The target is the probable polysaccharide deacetylase PdaA from Bacillota.

Target sequence: MKKVILVIFCTAILMSGCSSNTADTVSNDVQQVNVSYDQMNNEGIGWGFVRKKGAPPEIPNSQKEVLRKYDCYYIDENAPKTLYLTFDEGYENGYTSKILDVLEQTSTPAAFFVTGPYLENQQELVQRMIDGGHIVGNHTVNHPNLPKQSVETEQKELSDLNKMCEEMYGVSMKYMRPPEGEYSERVLAVAKDMGYRTILWSFAYKDWDINMQQGADYAFNQVTPYLHDGAVLLLHAVSSDNANALEDIINYAKNEGYTFKSLDELQ

Starting nanobody, numbered sequentially along the chain: EVQLVESGGGLVQPGGSLTLSCAASGFTGIIFAMAWYRQAPGKKRELVAYILADLEPDYMKSVKGRFTISRDNAKNSVYLQMNSLRAEDTAVYYCAAERTGDRKDYWGQGTLVTVSS

Modelled complex:
């Protein structure tokens, strides 16, 4: 980042105690955060829901409050006729290039949540995601079940992937998605404290099994009845069905009055 | 610990019926998808049917119209009603659960169905 050291030496005179205060504050904050994590609920929760045609899934208010507390989003609740397209990328099955072509042809922003092997092994595709204005999100280095890990392991999984992304592509990651869609309150708190917005979803279907691909019409009919205001769509890029249906899904959604927006606009 | 336990397999005559059951335990929250797979001797495991938490089912072509999948979200249980059974339906039937829509299946140990005179 270019610029700007916001705090000036005159502010440093105002902040001369800040240098000292900042060190003390950081030290105290780290201690308080670590103690707080040990006391947090770490029961693993799988993110699942009952889908509804034409409407958001019903999520209990107590669960929504936990998500909101930790900057975790599964929908944009105040975004009429808005869709957020997201892809999870664990490995390349030969379809991401077509997906990117469609996104370019339709001027559609998306987010791609990637793992360490994907960042390392698919550099041209990751560069295309960045050059196309898409978000590259943090799906951890090794895709572990985060509630089953220590705080230190979660921190390392997220920080190492971001470091790889910065070193290889010059871009910092601002979004994470928990592997397997499994989280706990502690997992969300750690991610928030590291500066991430955690992204779940409000629509998915069983699309990732490469042996269950049934054709573009199948993907179209699995997705389009479930579009809804503010939806975060989870699709998997390994799916030939998704790749072959994506243009038709996007065009259908636009004809129904939807706009696709970047997660950077999600509130 | 997550566990899926199948039951209801057995020997049945051609044209007969069986109901398979699978109970899932150790999950928190709603299970996104539940499914039945089968593996005949010498063949690869194949999907038979699945059902999402909104109770929308899907079936492989060869069993559509003969088999019915259903689930009870309160019990985390999935059922497969198999009617008009044929010799080619002979297989070990496996219950599977996808906790979320993100690439994680949990498997039962299987229950054998034999369709024979």
């Amino acid at each position: 980042m270019k610029k700007v050291i916001l705090v000036i030496f005159c502010t440093a005179i105002l902040m001369s105690g800040c240098s000292s205060n900042t060190a003390d504050t950081v030290s105290n904050d780290v201690q308080q955060v670590n103690v707080s994590y040990d006391q947090m609920n770490n029961e693993g929760i799988g993110w699942g829901f009952v889908r509804k045609k034409g409407a958001p899934p019903e999520i209990p208010n107590s669960q929504k409050e936990v998500l909101r507390k930790y900057d975790c989003y599964y929908i944009d609740e105040n975004a009429p006729k808005t869709l957020y397209l997201t892809f999870d990328e664990g490995y390349e099955n030969g379809y991401t290039s077509k997906i990117l072509d469609v996104l370019e042809q339709t001027s559609t922003p998306a987010a791609f949540f990637v793992t360490g092997p994907y960042l390392e092994n698919q550099q041209e595709l990751v560069q295309r995601m960045i050059d196309g204005g898409h978000i590259v999100g943090n799906h951890t280095v090794n895709h572990p079940n985060l509630p089953k890990q220590s705080v230190e392991t979660e921190q390392k999984e997220l920080s190492d992937l971001n470091k790889m992304c910065e070193e290889m592509y010059g871009v910092s990651m601002k979004y994470m998605r928990p592997p397997e869609g499994e989280y706990s309150e502690r997992v969300l708190a750690v991610a928030k404290d590291m500066g991430y917005r955690t992204i779940l979803w409000s629509f998915a279907y069983k699309d990732w099994d490469i042996n269950m691909q049934q054709g573009a019409d199948y993907a179209f009919n699995q997705v389009t009845p479930y579009l809804h205001d503010g939806a975060v769509l989870l699709l998997h890029a390994v799916s030939s069905d998704n790749a072959n249906a994506l243009e038709d899904i996007i065009n259908y959604a636009k004809n129904e009055g939807y706009t696709f927006k970047s997660l950077d606009e999600l509130q | 610990e997550v566990q899926l336990v199948e039951s209801g397999g057995g020997l049945v005559q051609p044209g007969g019926s069986l109901t398979l059951s699978c109970a899932a335990s150790g999950f928190t929250g709603i299970i996104f998808a539940m499914a039945w797979y089968r593996q005949a001797p010498g063949k690869k495991r194949e999907l038979v049917a699945y059902i999402l938490a909104d109770l929308e089912p899907d079936y492989m072509k060869s069993v559509k119209g003969r088999f019915t999948i259903s689930r009870d979200n309160a019990k985390n249980s999935v059922y497969l009603q198999m009617n008009s059974l044929r010799a080619e339906d002979t297989a070990v039937y496996y219950c599977a659960a996808e906790r979320t829509g993100d690439r994680k299946d949990y498997w039962g140990q299987g229950t054998l169905v034999t369709v024979s005179s």

All structures and binding changes here are computed predictions, not laboratory measurements.

The binder's Arg99, in CDR3, lies against target Gly46 and forms a salt bridge with Glu182. True or false: would R99Q outperform the starting design?

True, it is predicted to bind better, and it becomes the template for further mutations. Gln99 keeps the Gly46 contact without the salt bridge, while binder Ile30 gains target Val50 and binder Phe32 gains Phe49 and Arg51. The shorter, neutral side chain may let CDR1 settle closer.

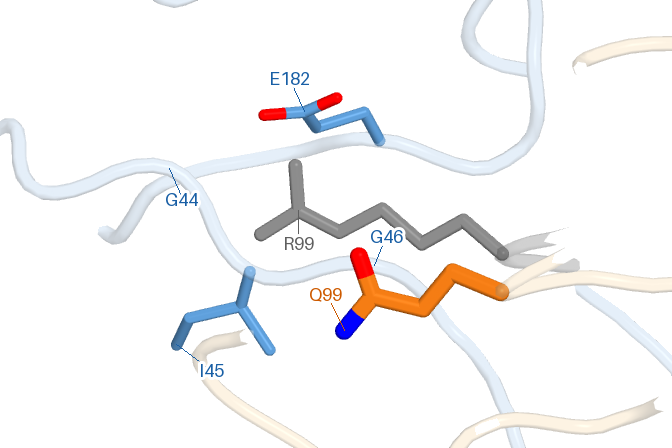
R99Q beside target Gly46 and Glu182, with the old side chain gray, the new one orange and target residues blue. Only one of the repeated predictions is pictured each time, with dashes for its possible hydrogen bonds; the description keeps to bonds found in a majority of the models.

Do D54Q and D102I together strengthen or weaken the complex?

Binder Asp54, in CDR2, pairs with target Arg51 and hydrogen-bonds to Tyr226. Binder Asp102, in CDR3, bonds to target His236 and touches Glu180, Trp201 and Leu234, close to the like-charged Asp88. Replacing both greatly weakens the predicted complex, so the template stays. No reliable pose emerges to show which mutation is responsible.

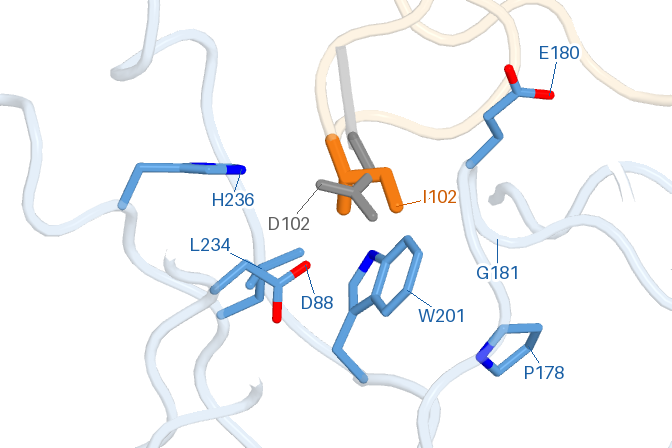
D102I among target Asp88, Glu180, Trp201, Leu234 and His236.

The binder's Asp58, in CDR2, hydrogen-bonds to target Gln214 and the helix residue Tyr218. Is D58H worth synthesizing for tighter binding?

Probably not: predicted binding looks about the same, and Asp58 stays. His58 bonds to target Gln222 instead, which may offset the lost contacts.

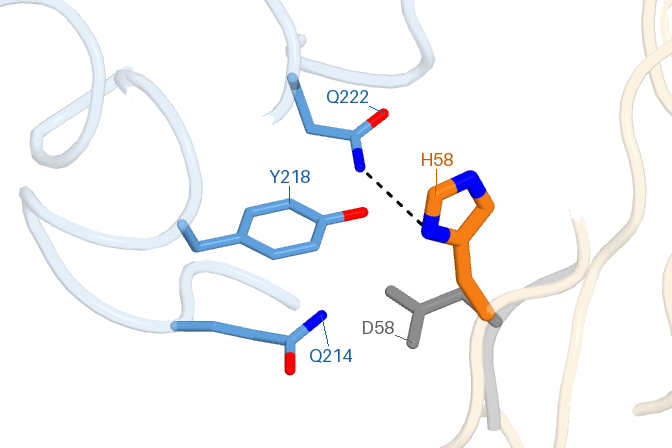
D58H near target Gln214, Tyr218 and Gln222.

Binder Leu52 and Asp54 both rest against target Arg51 from CDR2. L52A with D54K: good idea or bad idea?

A bad idea, as modelled binding drops steeply, and neither is kept. The pose shifts, and both new residues only graze the target. Alanine offers less surface, and lysine puts a positive charge where aspartate complemented Arg51, so either could contribute.

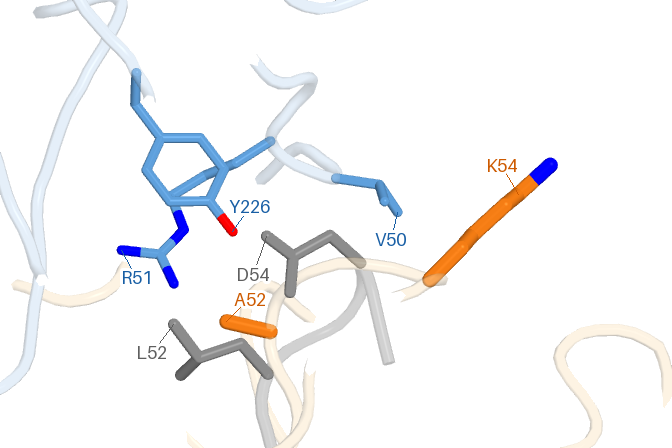
L52A and D54K beside target Val50, Arg51 and Tyr226.

In CDR3, binder Lys104 touches target Glu180, while binder Asp105 pairs with Lys206 and leans on Trp208. How do K104L and D105A change affinity?

They are predicted to raise it, and both join the template. Leu104 lies along target Glu180 and Glu182, and Ala105 makes no lasting contact. Target Lys206 now meets the binder's framework residues Tyr37 and Leu47, which may compensate for the lost salt bridge. Neither mutation can be credited alone.

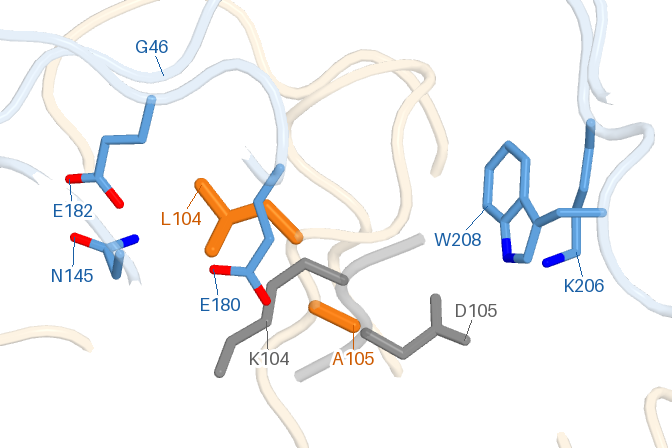
K104L and D105A with target Glu180, Glu182, Lys206 and Trp208.

How would you characterise the impact of T100V and D102K on the bound state?

Binder Thr100, in CDR3, touches target Gly46, Trp47 and Gly181 and bonds to the Glu180 backbone, while binder Asp102 bonds to His236. The mutations destabilise the modelled complex and are dropped. Val100 moves against target Trp201, Ala204, Trp208 and Leu234, and Lys102 pairs with Glu180 and Glu182. The shifted pose costs CDR1 its contacts with target Phe49, Val50 and Arg51 in part, perhaps outweighing those gains.

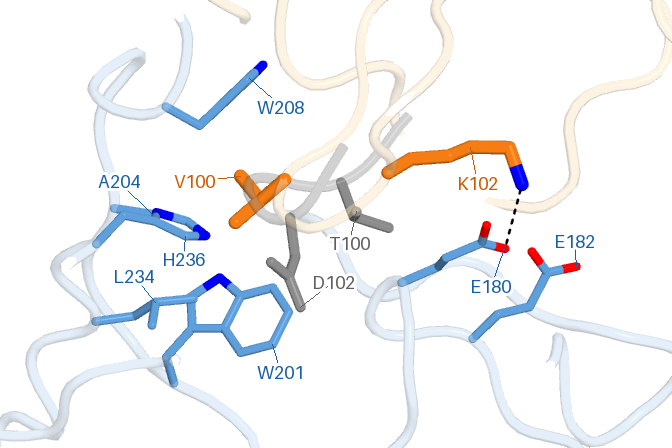
T100V and D102K with target Glu180, Glu182, Trp201 and Trp208.

Binder Ile30, in CDR1, sits against the target loop of Gly48, Phe49 and Val50. True or false: would I30L beat the template?

False, it is predicted to fall far short, so Ile30 stays. Leu30 loses Gly48, and binder Phe32 loses target Tyr205. Isoleucine branches closer to the backbone, a shape that may fit this loop better.

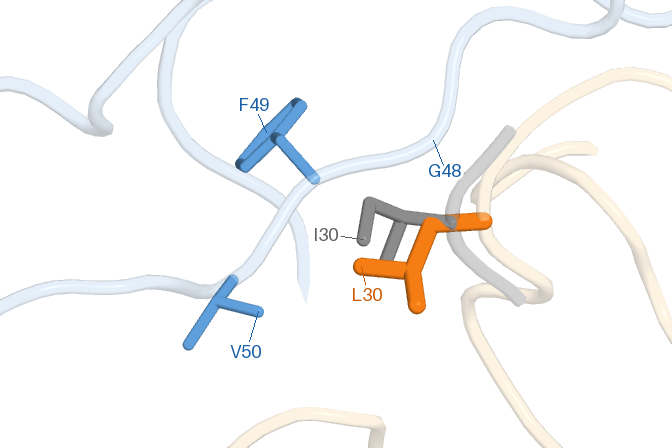
I30L against target Gly48, Phe49 and Val50.

Binder Asp58 now touches and hydrogen-bonds to target Tyr218. Does D58N strengthen or weaken the complex?

It weakens the computed complex and is set aside. Asn58 keeps Tyr218 and adds a bond to target Gln214, so the contacts do not explain the result. Nor does lost charge alone, since histidine is tolerated in an earlier template.

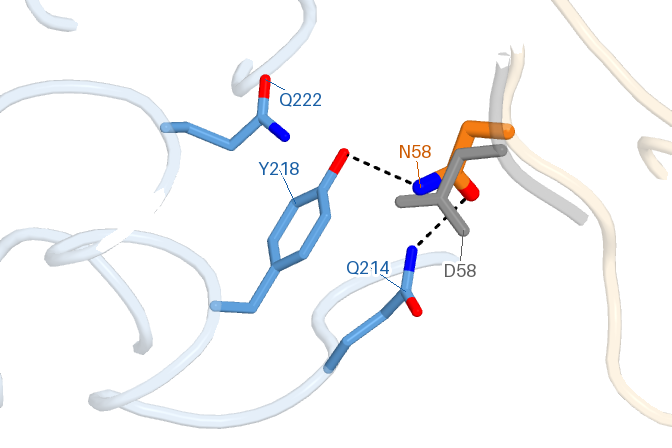
D58N near target Gln214, Tyr218 and Gln222.

Binder Tyr59, in CDR2, skims target Met212 and Gln214, and binder Asp102 still bonds to His236 near target Asp88. Is a variant with Y59F and D102S worth making?

Likely yes: predicted binding improves, and this becomes the template. Both new side chains make only glancing contact, but binder Thr100 relocates to target Trp201 and Leu234, and CDR1 gains contacts with target Glu43 and Gly46. A small neutral residue at 102 may relieve repulsion from Asp88 and let CDR3 resettle, though Y59F could also contribute.

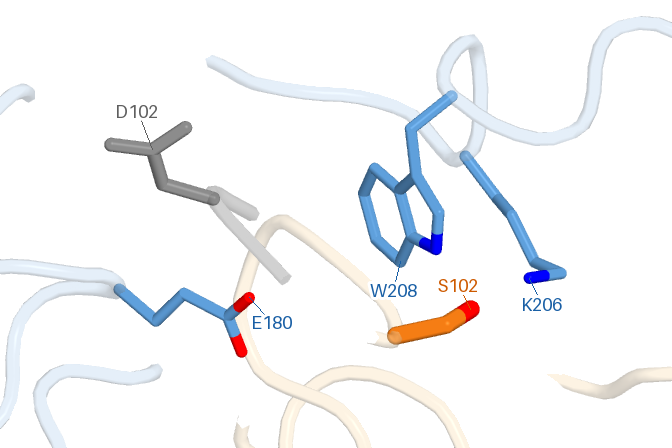
D102S near target Glu180, Lys206 and Trp208, with the old binder laid onto the new pose.

Binder Leu52 only brushes target Arg51, Tyr205 and Lys206. Binder Thr100 rests on Trp201 and Leu234, its backbone bonded to target His236. Is L52E with T100G a good idea?

No, expected affinity falls sharply, and the template stands. Glu52 gains a salt bridge with Arg51, but Gly100 scarcely reaches the target and the pose shifts. Glycine may leave CDR3 too loosely anchored for the new charge pair to compensate.

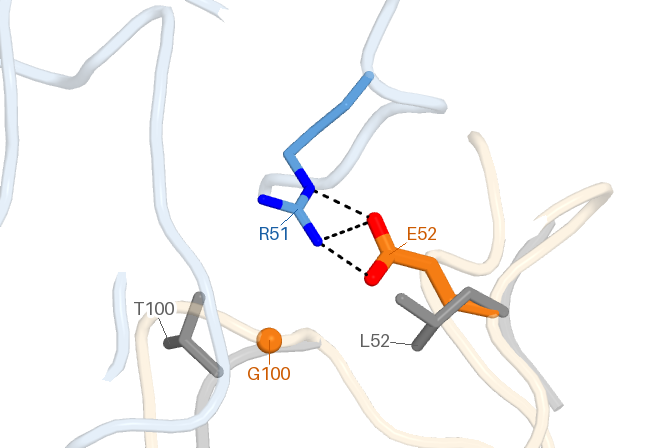
T100G and L52E with target Arg51, the old binder overlaid on the new pose.

In CDR3, binder Gly101 grazes target Glu180 and Trp208, while binder Leu104 nestles against His143, Asn145, Pro179 and Glu180. What do G101Y and L104I do to affinity?

They are predicted to lower it greatly, and neither is kept. Tyr101 reaches target Trp201, Trp208, Leu234 and His236, but Ile104 has no steady contact. Losing leucine's fit, crowding the loop with a ring, or both could be responsible.

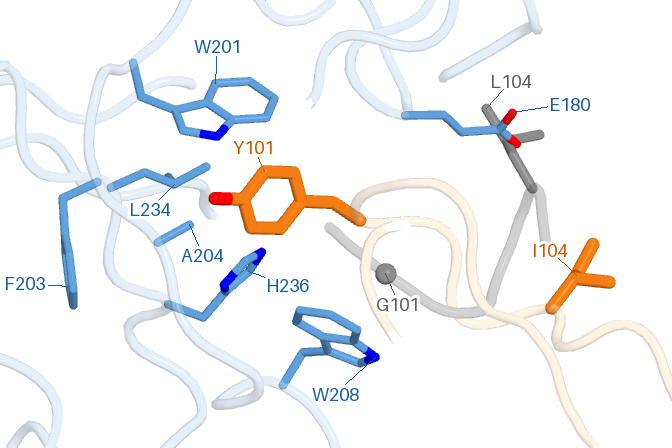
G101Y and L104I with target Glu180, Trp201, Trp208 and His236.

In the current template, binder Ile30 touches target Gly48 and Phe49. How does I30L affect the bound state here?

The modelled complex is strongly destabilised, so Ile30 again stays. Leu30 touches the same two residues, and only a bond from binder Lys64 to target Gln214 disappears. The contacts hardly explain so large a drop.

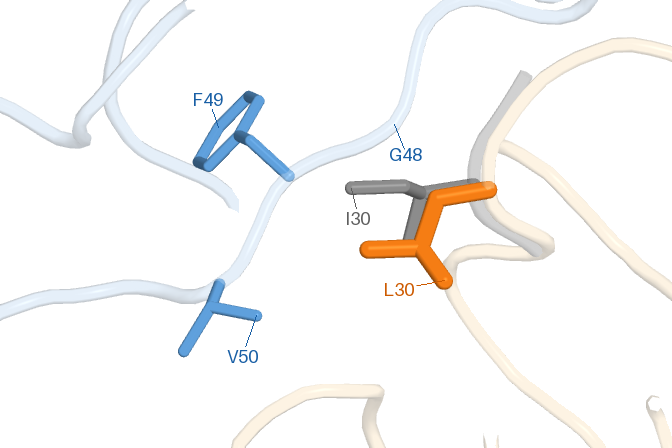
I30L beside target Gly48, Phe49 and Val50.

Binder Gly101 makes little contact, whereas Leu104 engages the patch from target His143 to Glu180 and bonds to Glu180 through its backbone. True or false: would G101A with L104P outperform the template?

False, it is expected to underperform and is not adopted. Ala101 meets target Trp201 and Trp208, but Pro104 retains only a contact with Glu180, without the hydrogen bond. Proline lacks a backbone NH and constrains the loop, which may account for the loss.

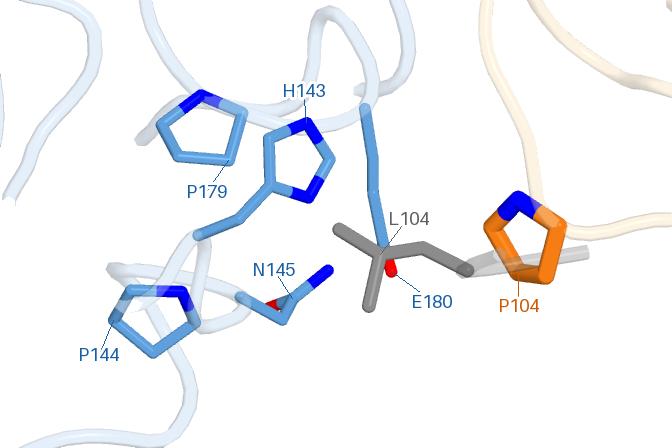
L104P beside target His143, Asn145, Pro179 and Glu180.

Binder Thr100 lies against target Trp201 and Leu234. Does T100W strengthen or weaken the complex?

It weakens the predicted complex severely, and threonine stays. Trp100 also spreads over target Glu180, Ala204, Trp208 and His236, but the backbone bond to His236 goes, and CDR1 loses contacts with target Ile45 and Gly46. The bulky ring seems to fit at the expense of the neighbouring loop.

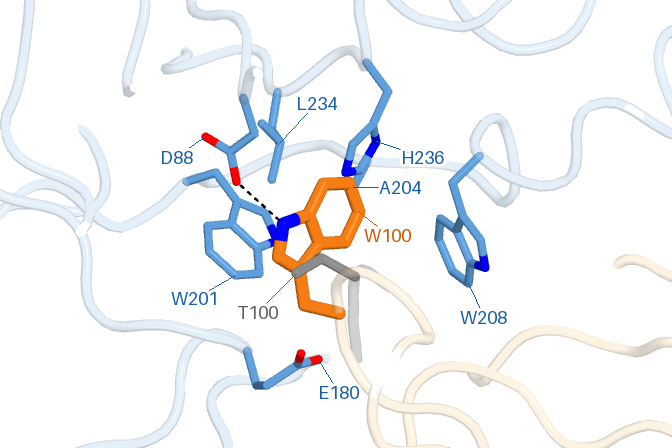
T100W among target Glu180, Trp201, Trp208, Leu234 and His236.

Binder Gln99 touches target Gly46 and now bonds to the Trp47 backbone. Is the reversal Q99R worth synthesizing?

No, it is predicted to bind far worse, so Gln99 remains. Arg99 regains the salt bridge with target Glu182 but loses the Trp47 bond, and some CDR1 contacts slip. Glutamine is preferred in both directions, suggesting that fit matters more than charge pairing here.

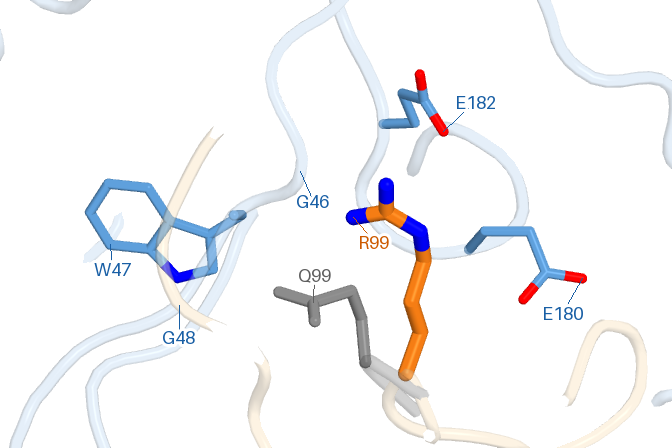
Q99R near target Gly46, Trp47 and Glu182.

Binder Ile30 meets target Gly48 and Phe49, and binder Thr100 meets Trp201 and Leu234. I30W with T100Y: good or bad for binding?

Bad, with a large predicted drop, and the template is unchanged. Trp30 adds bonds to the target backbone at Gly46 and Gly48, and Tyr100 bonds to His236 and reaches Trp208. Yet binder Phe27, Thr28 and Phe32 each lose a contact, suggesting that the large rings displace their neighbours.

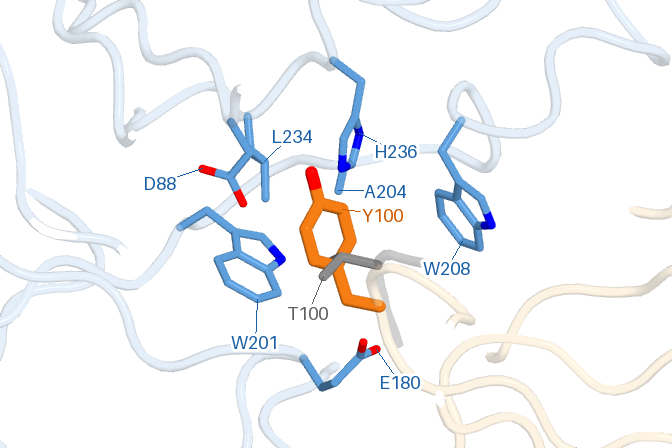
T100Y among target Trp201, Ala204, Trp208, Leu234 and His236.

Binder Glu98, in CDR3, forms a salt bridge with target Lys206 and a hydrogen bond with Trp208, which binder Gly101 lightly touches. How do E98Y and G101S change affinity?

Computed affinity falls a long way, and neither is kept. Tyr98 still touches both target residues but loses both polar bonds, while Ser101 meets target Trp201 and bonds to the Tyr205 backbone. The missing carboxylate is a plausible cause, though the loop may also need glycine's flexibility.

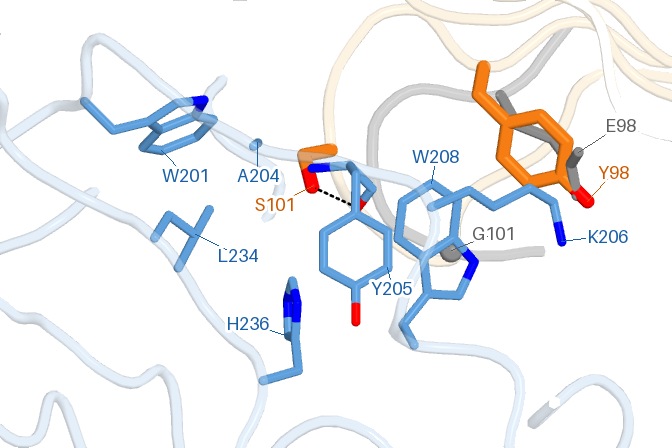
E98Y and G101S near target Trp201, Tyr205, Lys206 and Trp208, with the old binder laid onto the new pose.

Which design comes out best overall?

The variant carrying Y59F, R99Q, D102S, K104L and D105A is predicted to bind far better than the start, with a confidently modelled interface.

Its sequence: EVQLVESGGGLVQPGGSLTLSCAASGFTGIIFAMAWYRQAPGKKRELVAYILADLEPDFMKSVKGRFTISRDNAKNSVYLQMNSLRAEDTAVYYCAAEQTGSRLAYWGQGTLVTVSS

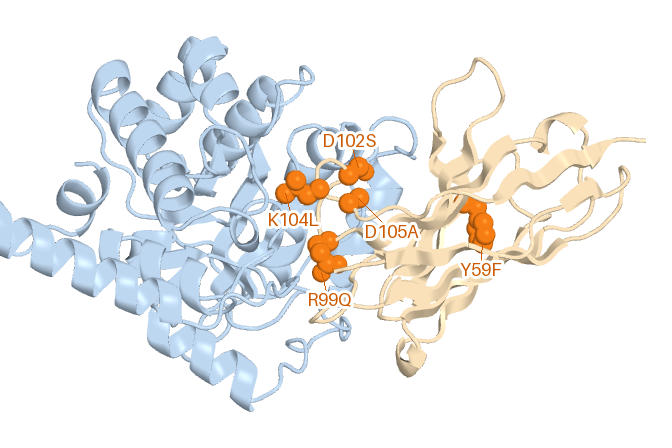
The final complex, with the target pale blue, the binder pale orange and side chains that differ from the start as orange spheres.

What does this target want from a binder?

In CDR3, the predictions favor glutamine at 99 beside target Gly46 and Trp47, a compact threonine at 100 against Trp201 and Leu234, and leucine at 104 near His143 and Glu180. They also lean toward glutamate at 98 for target Lys206, glycine at 101 and a small neutral residue at 102. Only positions 99 and 100 of these are tested by single mutations.

Elsewhere, they favor binder Ile30 against target Gly48 and Phe49, and retaining binder Asp54 opposite Arg51. Position 58 accepts aspartate or histidine better than asparagine. Binder Phe32, Tyr37, Leu47 and Tyr50 add contacts around target Tyr205 and Lys206, though none is varied.

The predictions disfavor leucine at 30, arginine at 99 and large rings at 100. An extra salt bridge or a broader contact is often a poor trade when it unsettles CDR1.